Point changes in a minibinder against a (2Fe-2S)-binding protein

Target sequence: MSYVTLCKAKNIMEGELAAFSIDGDDVMLVWPDGGEMKAFQGTCPHQKVPLWSTFNGRIITCQFHNWVFDGRTGKGLSPTGCELKEYPLRIEDGMVQVQLQP

Starting binder sequence: PPLTERERKILIAIRLGRRVKDLMRQGMSKQDALAAVMAGQVSKFSASELAILRERVINVGLKASDEIWEDLERRAQ

Predicted starting complex, target first:
């Protein structure tokens, strides 16, 4: 139900990804080229370790096992057979906020 | 022309990326060099700003050409 603040909206730019740790949860904020800001889980779907990722504006590349995800959808790109959970995101009073718990 | 807000953010990331590369030339791993450089920034930026800046260093700052750096530094005067 409640939203938590990740950052000021003006601090992130289109084409960027940032990883946050909030109350023991890992969250990735992703702003793909030509798309909208989205929030995804920041942990690996199968191994439950934090993702250390790079981002080129389209593709999220995990440094473990070279898994790749679509930055717009969080879906794994072949041969990655999993997807990242998406969290609700809103921008309120210039702050990027996400809902980590329903 | 003066730097835009975007260009100022990029220049900061480039300066930090150049320090990361200097440490790597001295023998540090990329991960250790990046951690050391970011640790030096904790008095200047909040935790959320550092999270964003760290990724910008990785994805832009480390990849920027000398020509881009020189142009931005010159215009920042």
């Amino acid at each position: 139900m409640s939203y938590v603040t990740l950052c000021k909206a003006k601090n992130i730019m289109e084409g960027e990804l940032a990883a946050f740790s909030i109350d023991g949860d890992d969250v990735m904020l992703v702003w793909p080229d030509g798309g909208e800001m989205k929030a995804f889980q920041g942990t690996c779907p199968h191994q439950k370790v934090p993702l250390w990722s790079t981002f080129n504006g389209r593709i999220i590349t995990c440094q473990f096992h070279n898994w790749v995800f679509d930055g717009r959808t969080g879906k794994g790109l072949s041969p990655t057979g999993c997807e990242l959970k998406e969290y609700p995101l809103r921008i309120e009073d210039g702050m990027v906020q996400v809902q980590l718990q329903p | 022309p003066p730097l835009t807000e975007r260009e100022r953010k990029i220049l900061i990331a480039i300066r930090l990326g150049r320090r990361v590369k200097d440490l790597m030339r001295q023998g540090m791993s990329k991960q250790d060099a990046l951690a050391a450089v970011m640790a030096g920034q904790v008095s200047k930026f909040s935790a959320s700003e550092l999270a964003i800046l760290r990724e910008r260093v990785i994805n832009v700052g480390l990849k920027a050409s000398d020509e881009i750096w020189e142009d931005l530094e010159r215009r920042a005067q």

The target is a (2Fe-2S)-binding protein from Pseudomonadota, possibly one domain of it, and the binder is a helical miniprotein of 77 residues. The site on the target comprises strand residues L6, C7, E16 to F20 and S53 to F55, helical residues K10 and N11, and loop residues I12 to E14 and W52. All structures and binding effects here are computed predictions, not experimental measurements.

In the starting design, binder R6 and K9 on helix 1 lie against target M13, and binder Q31 on helix 2 meets target W52. The binder's helix 3 runs across the site, presenting S48, A51, I52, E55, R56, I58 and N59. Each mutant is made from and compared with the current lead, which is initially this design.

K9R is predicted to bind far more weakly than the starting design. Binder K9 hydrogen-bonds to the backbone of target K10 and rests against target M13, whereas the arginine version has no reliable bound position. Arginine keeps the positive charge but ends in a larger, flatter group, and the contacts do not reveal why that should cost so much here.

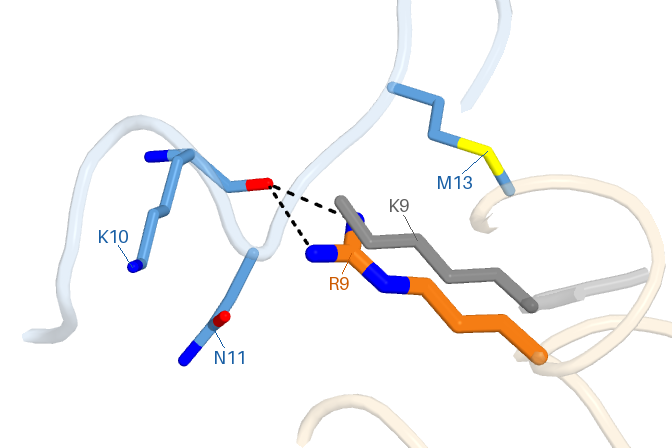
Binder change K9R, with the old side chain in gray, the new one in orange, and target K10, N11 and M13 in blue. The close-ups each come from a single predicted structure, whose polar contacts are dashed; a bond that most other predictions lack is treated as absent in the text.

R54W is strongly disfavored by the calculation. Binder R54, on helix 3, only grazes target W52, and with tryptophan in its place the binder cannot be placed with confidence. Two aromatic rings can stack, but only at a suitable distance and angle, so a rigid indole may fit poorly where a flexible arginine can adapt.

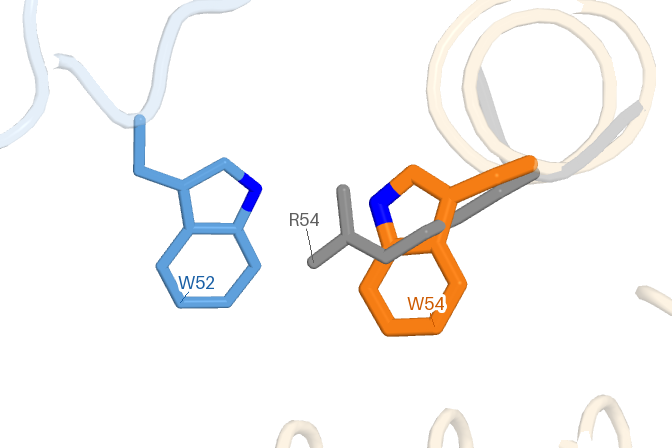
R54W laid onto the earlier design's pose, next to target W52.

R56Q is much inferior by the score. On helix 3, binder R56 hydrogen-bonds to the backbone of target N11, leans on target M13 and forms a salt bridge with target E16. The mutant yields no dependable complex. Glutamine can donate hydrogen bonds, but it is shorter and neutral, so the likely losses are reach and charge pairing.

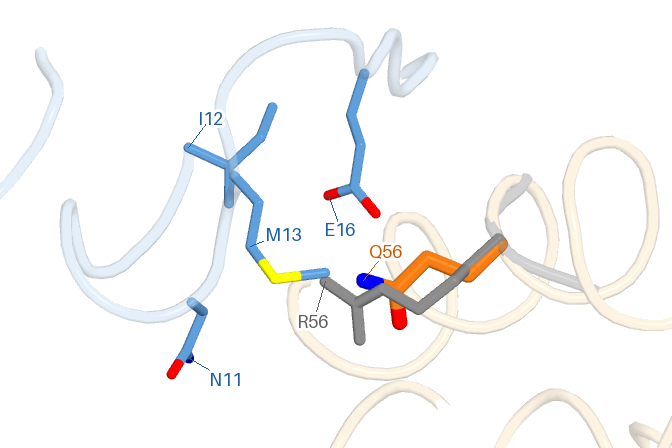
R56Q superimposed on the earlier pose, with target N11, I12, M13 and E16.

R6M+E55D is predicted to bind much more weakly. In the current lead, binder R6 touches target M13 and binder E55 lies against target L17; after the changes the binding mode is uncertain. Methionine removes a charge, while aspartate keeps one but has less hydrocarbon to offer a leucine. Either change, or both, could be responsible.

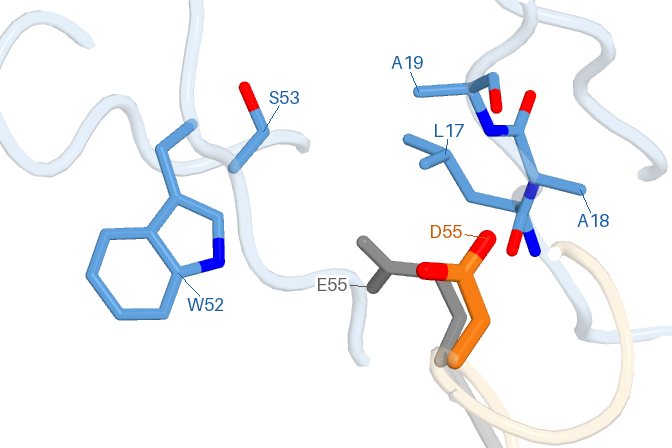
E55D placed on the earlier pose, among target L17, A18, A19, W52 and S53.

The calculation heavily disfavors R6Q. Binder R6 lies along target M13, and no convincing arrangement emerges with glutamine. The long stem of arginine can serve as a packing surface, so its length may matter, as may its charge near target E14. Loss of that charge is common to this mutant and the one containing R6M.

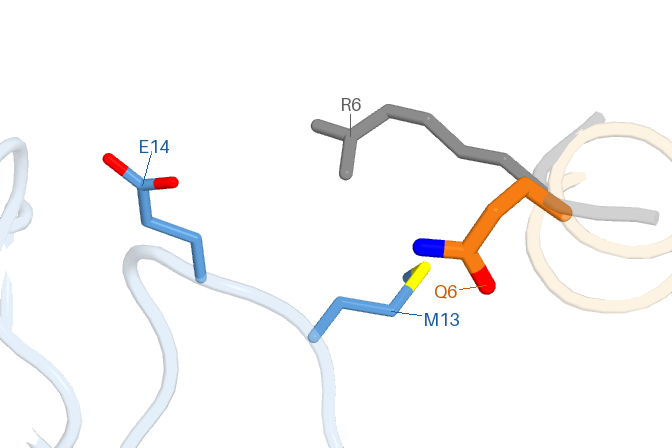
R6Q overlaid on the earlier pose, near target M13 and E14.

E49R+R56Y is inferior by a wide margin in the score. Binder E49, on helix 3, only brushes target N11, while binder R56 engages target N11, M13 and E16. The mutant has no well-defined docking. Tyrosine cannot form the salt bridge, making R56Y the natural suspect, although the charge reversal at position 49 is not tested separately.

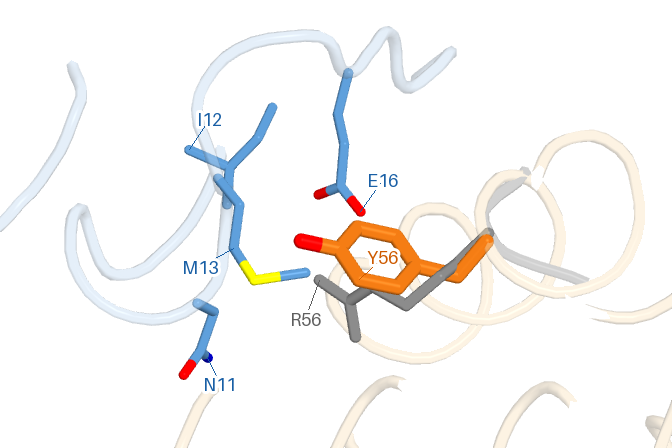
R56Y laid onto the earlier pose, with target N11, I12, M13 and E16.

K9R+K44A is predicted to bind more tightly, and it becomes the current lead with both changes carried forward. Binder R9 does what lysine did, bonding to the backbone of target K10 and touching target M13. Binder position 44, on helix 2, makes no lasting target contact as either lysine or alanine.

Since K9R alone fares badly, K44A makes the difference when R9 is present, but the contacts do not explain how. Alanine might steady the helix, or removing a positive charge might help. Without K44A alone for comparison, it is unknown whether R9 improves on K9 at all.

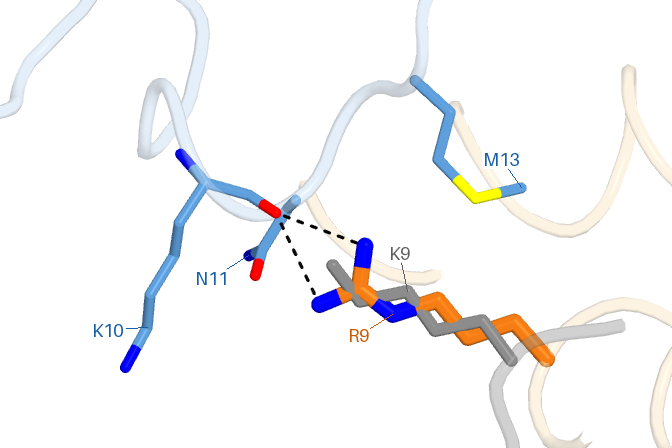
K9R in close-up, beside target K10, N11 and M13.

K30M is far inferior to the new lead by the score. Binder K30, on helix 2, has no persistent partner on the target, whereas M30 settles against target W52. Methionine against an aromatic ring is usually agreeable chemistry, so this contact does not account for the loss. Gaining a contact does not necessarily improve a design.

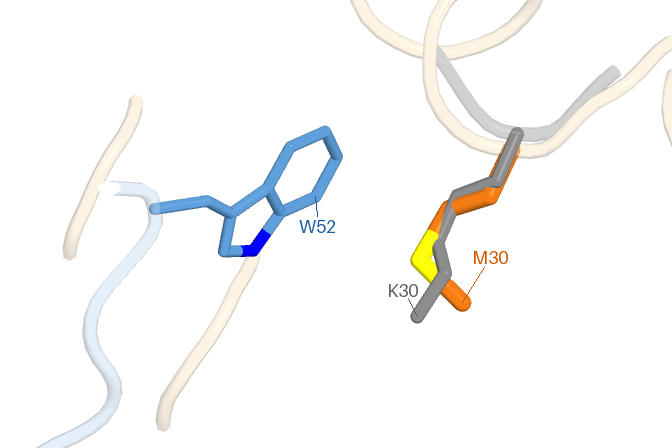
K30M in close-up, with target W52.

With I58A, predicted binding is much weaker. Binder I58, on helix 3, sits against target W52, and the alanine mutant finds no reliable placement. Cutting a branched hydrophobic side chain down to a methyl group probably leaves part of the indole uncovered and removes support for this end of the helix.

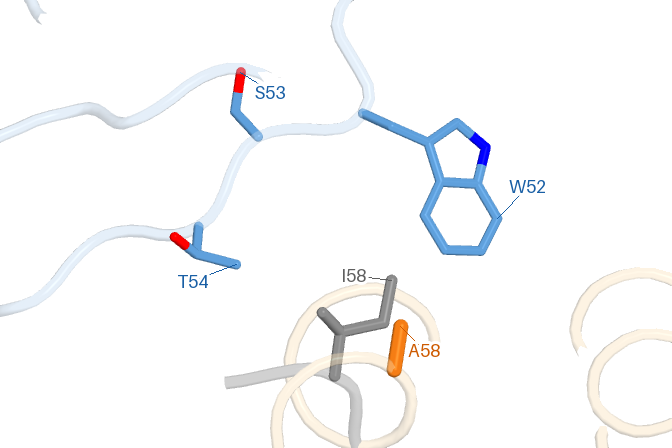
I58A superimposed on the earlier pose, near target W52, S53 and T54.

M38I+D71E is sharply disfavored by the calculation. Neither binder M38 on helix 2 nor binder D71 on helix 4 touches the target consistently, yet the mutant's bound position becomes uncertain. Any explanation is therefore indirect. Isoleucine branches close to the backbone and might disturb the binder's own packing, but the pair does not isolate that effect.

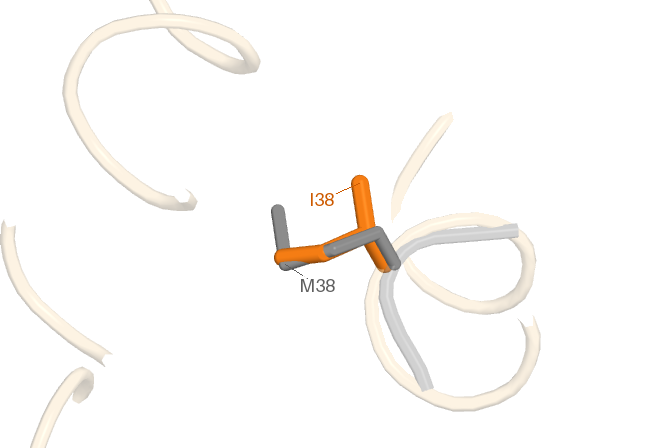
M38I placed on the earlier pose, with no target residue close enough to draw.

W69Y+A76D is predicted to bind far more weakly. Both positions are on the binder's helix 4, without sustained target contacts, and the mutant gives no trustworthy complex. The interface offers no explanation. A smaller ring at 69 could loosen the fold, and aspartate near a helix's C-terminus can be unfavorable.

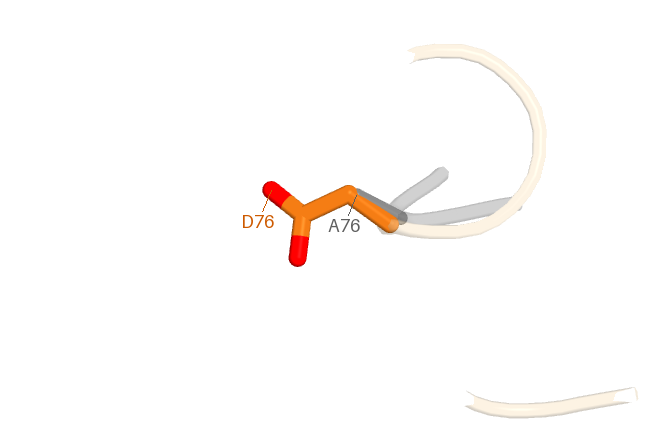
A76D overlaid on the earlier pose, with no target residue in drawing range.

By the score, R54K is greatly inferior. In the current lead, binder R54 rests on target W52, a contact that lysine fails to maintain. The charge is unchanged, which suggests that the flat guanidinium group or its extra reach suits the indole. Together with R54W, this argues that neither a positive charge nor a flat ring is enough alone.

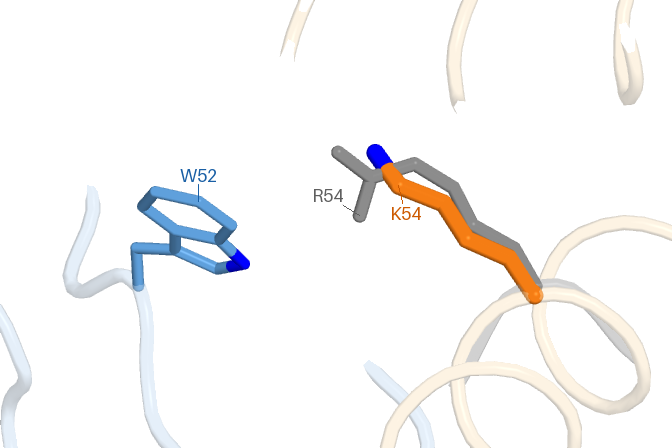
R54K in close-up, next to target W52.

R9S is strongly disfavored by the calculation. Binder R9 reaches the backbone of target K10 and covers part of target M13, while the serine mutant lacks a clear binding mode. Serine is probably too short for either job. Lysine and arginine can each make these contacts, although arginine does so here only in the company of K44A.

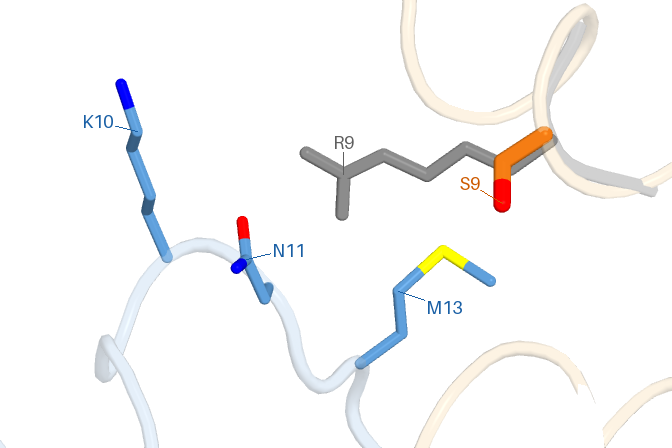
R9S laid onto the earlier pose, with target K10, N11 and M13.

E55Q is favored by the calculation and is carried forward, making the current lead K9R+K44A+E55Q. Binder E55 lies against target L17 and A18. Glutamine preserves that packing and adds a hydrogen bond to the backbone of target S53. Elsewhere, binder R6 gains a hydrogen bond to the backbone of target E14.

Glutamine has nearly the shape of glutamate, but it is neutral and can donate hydrogen bonds as well as accept them. A plausible reading is that it costs less to tuck against nonpolar residues and pairs better with the target strand.

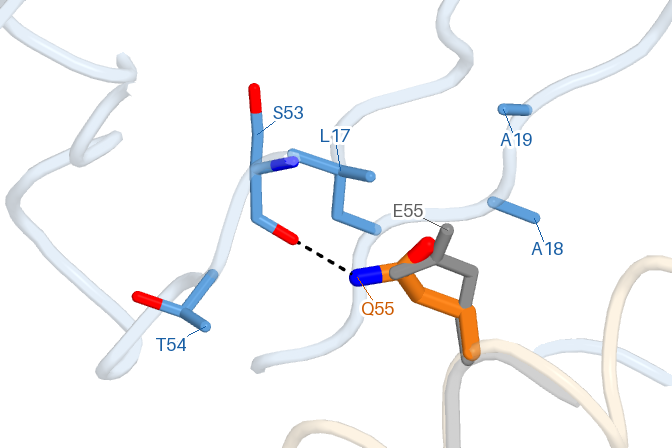
E55Q in close-up, among target L17, A18, A19, S53 and T54.

K30Y+R56Y is predicted to bind much more weakly. In this lead, binder K30 touches target W52, and binder R56 retains its links to target N11, M13 and E16. The mutant cannot be docked with confidence. K30Y may contribute, but R56Y has now fared badly with different partners, pointing toward loss of the arginine.

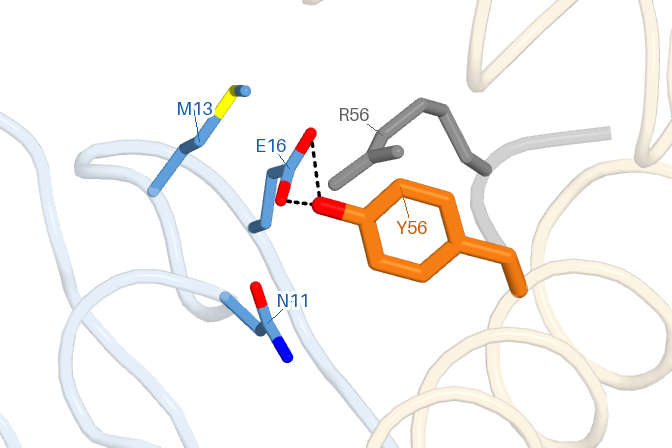
R56Y in close-up, with target N11, M13 and E16.

R56E comes out far inferior by the score. It puts a negative charge where binder R56 pairs with target E16, and no dependable complex results. Glutamate would be expected to repel that partner and cannot donate a hydrogen bond to the backbone of target N11. Neutral glutamine also fares badly, so repulsion is probably only part of the cost.

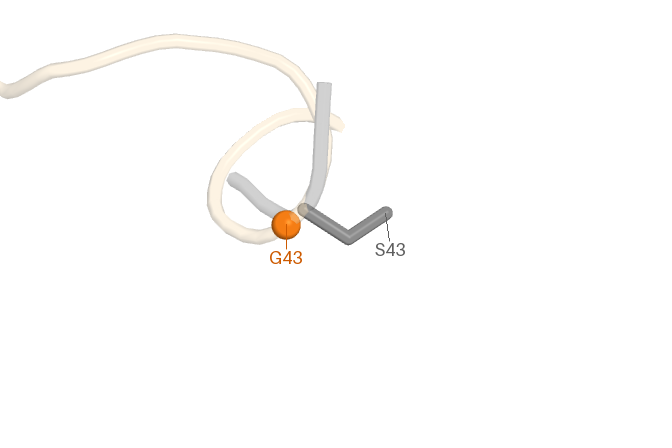
R56E superimposed on the earlier pose, near target N11, M13 and E16.

S43G is predicted to bind about as tightly as the current lead and is not adopted. Binder position 43, on helix 2, has no regular contact with the target before or after. Glycine often destabilizes helices, but this spot appears to tolerate it.

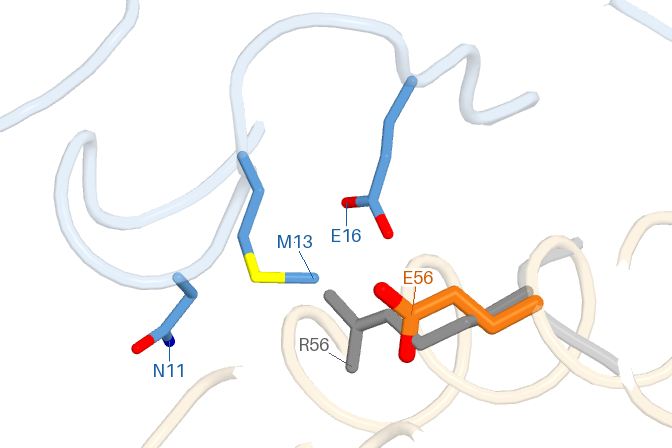
S43G in close-up, with no target residue near enough to show.

K30M+D71E is roughly level by the score, so the current lead stays. Binder M30 touches target W52, as K30 does in this lead, and binder position 71 still has no stable target contact. Methionine may simply stand in for the hydrocarbon stem of lysine.

The earlier large penalty for K30M is absent, but both Q55 and E71 are new in this comparison, so the reason is unresolved. The tolerance of D71E here also casts some suspicion on M38I in the earlier pair.

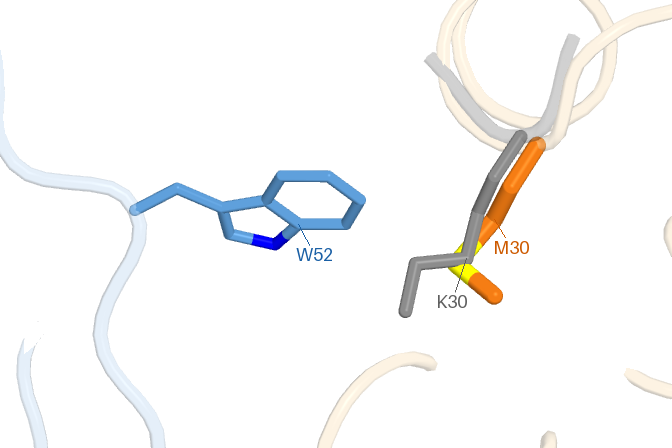
K30M in close-up, beside target W52.

The calculation neither favors nor disfavors A76D appreciably, and it is not kept. Neither side chain at this helix 4 position of the binder holds a contact with the target. This suggests that W69Y drives the loss in W69Y+A76D, with the caveat that the lead has since acquired E55Q.

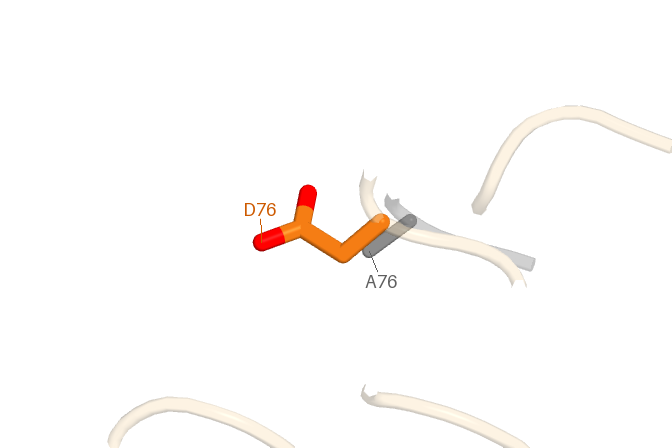
A76D in close-up, with no target residue close enough to draw.

The best design overall is K9R+K44A+E55Q. It is predicted to bind far more tightly than the starting design, and its interface is modelled with confidence.

Final binder sequence: PPLTERERRILIAIRLGRRVKDLMRQGMSKQDALAAVMAGQVSAFSASELAILRQRVINVGLKASDEIWEDLERRAQ

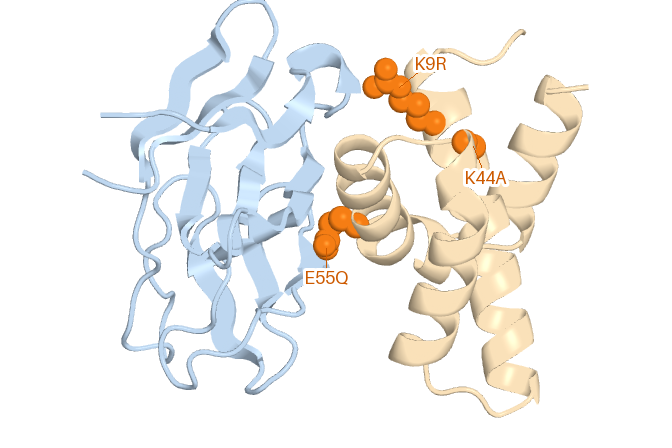
The whole final complex, with the target in pale blue, the binder in pale orange, and the side chains changed by K9R, K44A and E55Q as orange spheres.

Around target M13, the predictions favor long, positively charged side chains that lie along the methionine and hydrogen-bond to the nearby backbone. Binder R6 reaches target E14, binder R9 reaches target K10, and binder R56 reaches target N11 while pairing with target E16. The case for arginine is strongest at binder position 56, and binder R9 is favored only together with A44.

Along the target's strands, the predictions favor a neutral amide at binder position 55, where glutamine covers target L17 and A18 and bonds to the backbone of target S53. Binder N59 similarly bonds to the backbone of target F55. Binder S48 meets target C7, binder A51 meets target F20, and binder I52 meets target C7, N11 and A18, though these three and N59 were never varied. At target W52, the preference is for a substantial hydrophobic side chain at binder position 58 and arginine at 54, although the latter is not among the final model's steady contacts. Binder K30, Q31 and L34 also surround that ring.

The predictions argue against shortening binder residues 6, 9 or 58, neutralizing or reversing the charge at 56, and putting lysine or tryptophan at 54. More tentatively, they favor leaving binder M38 and W69 alone, even though neither makes a lasting contact with the target.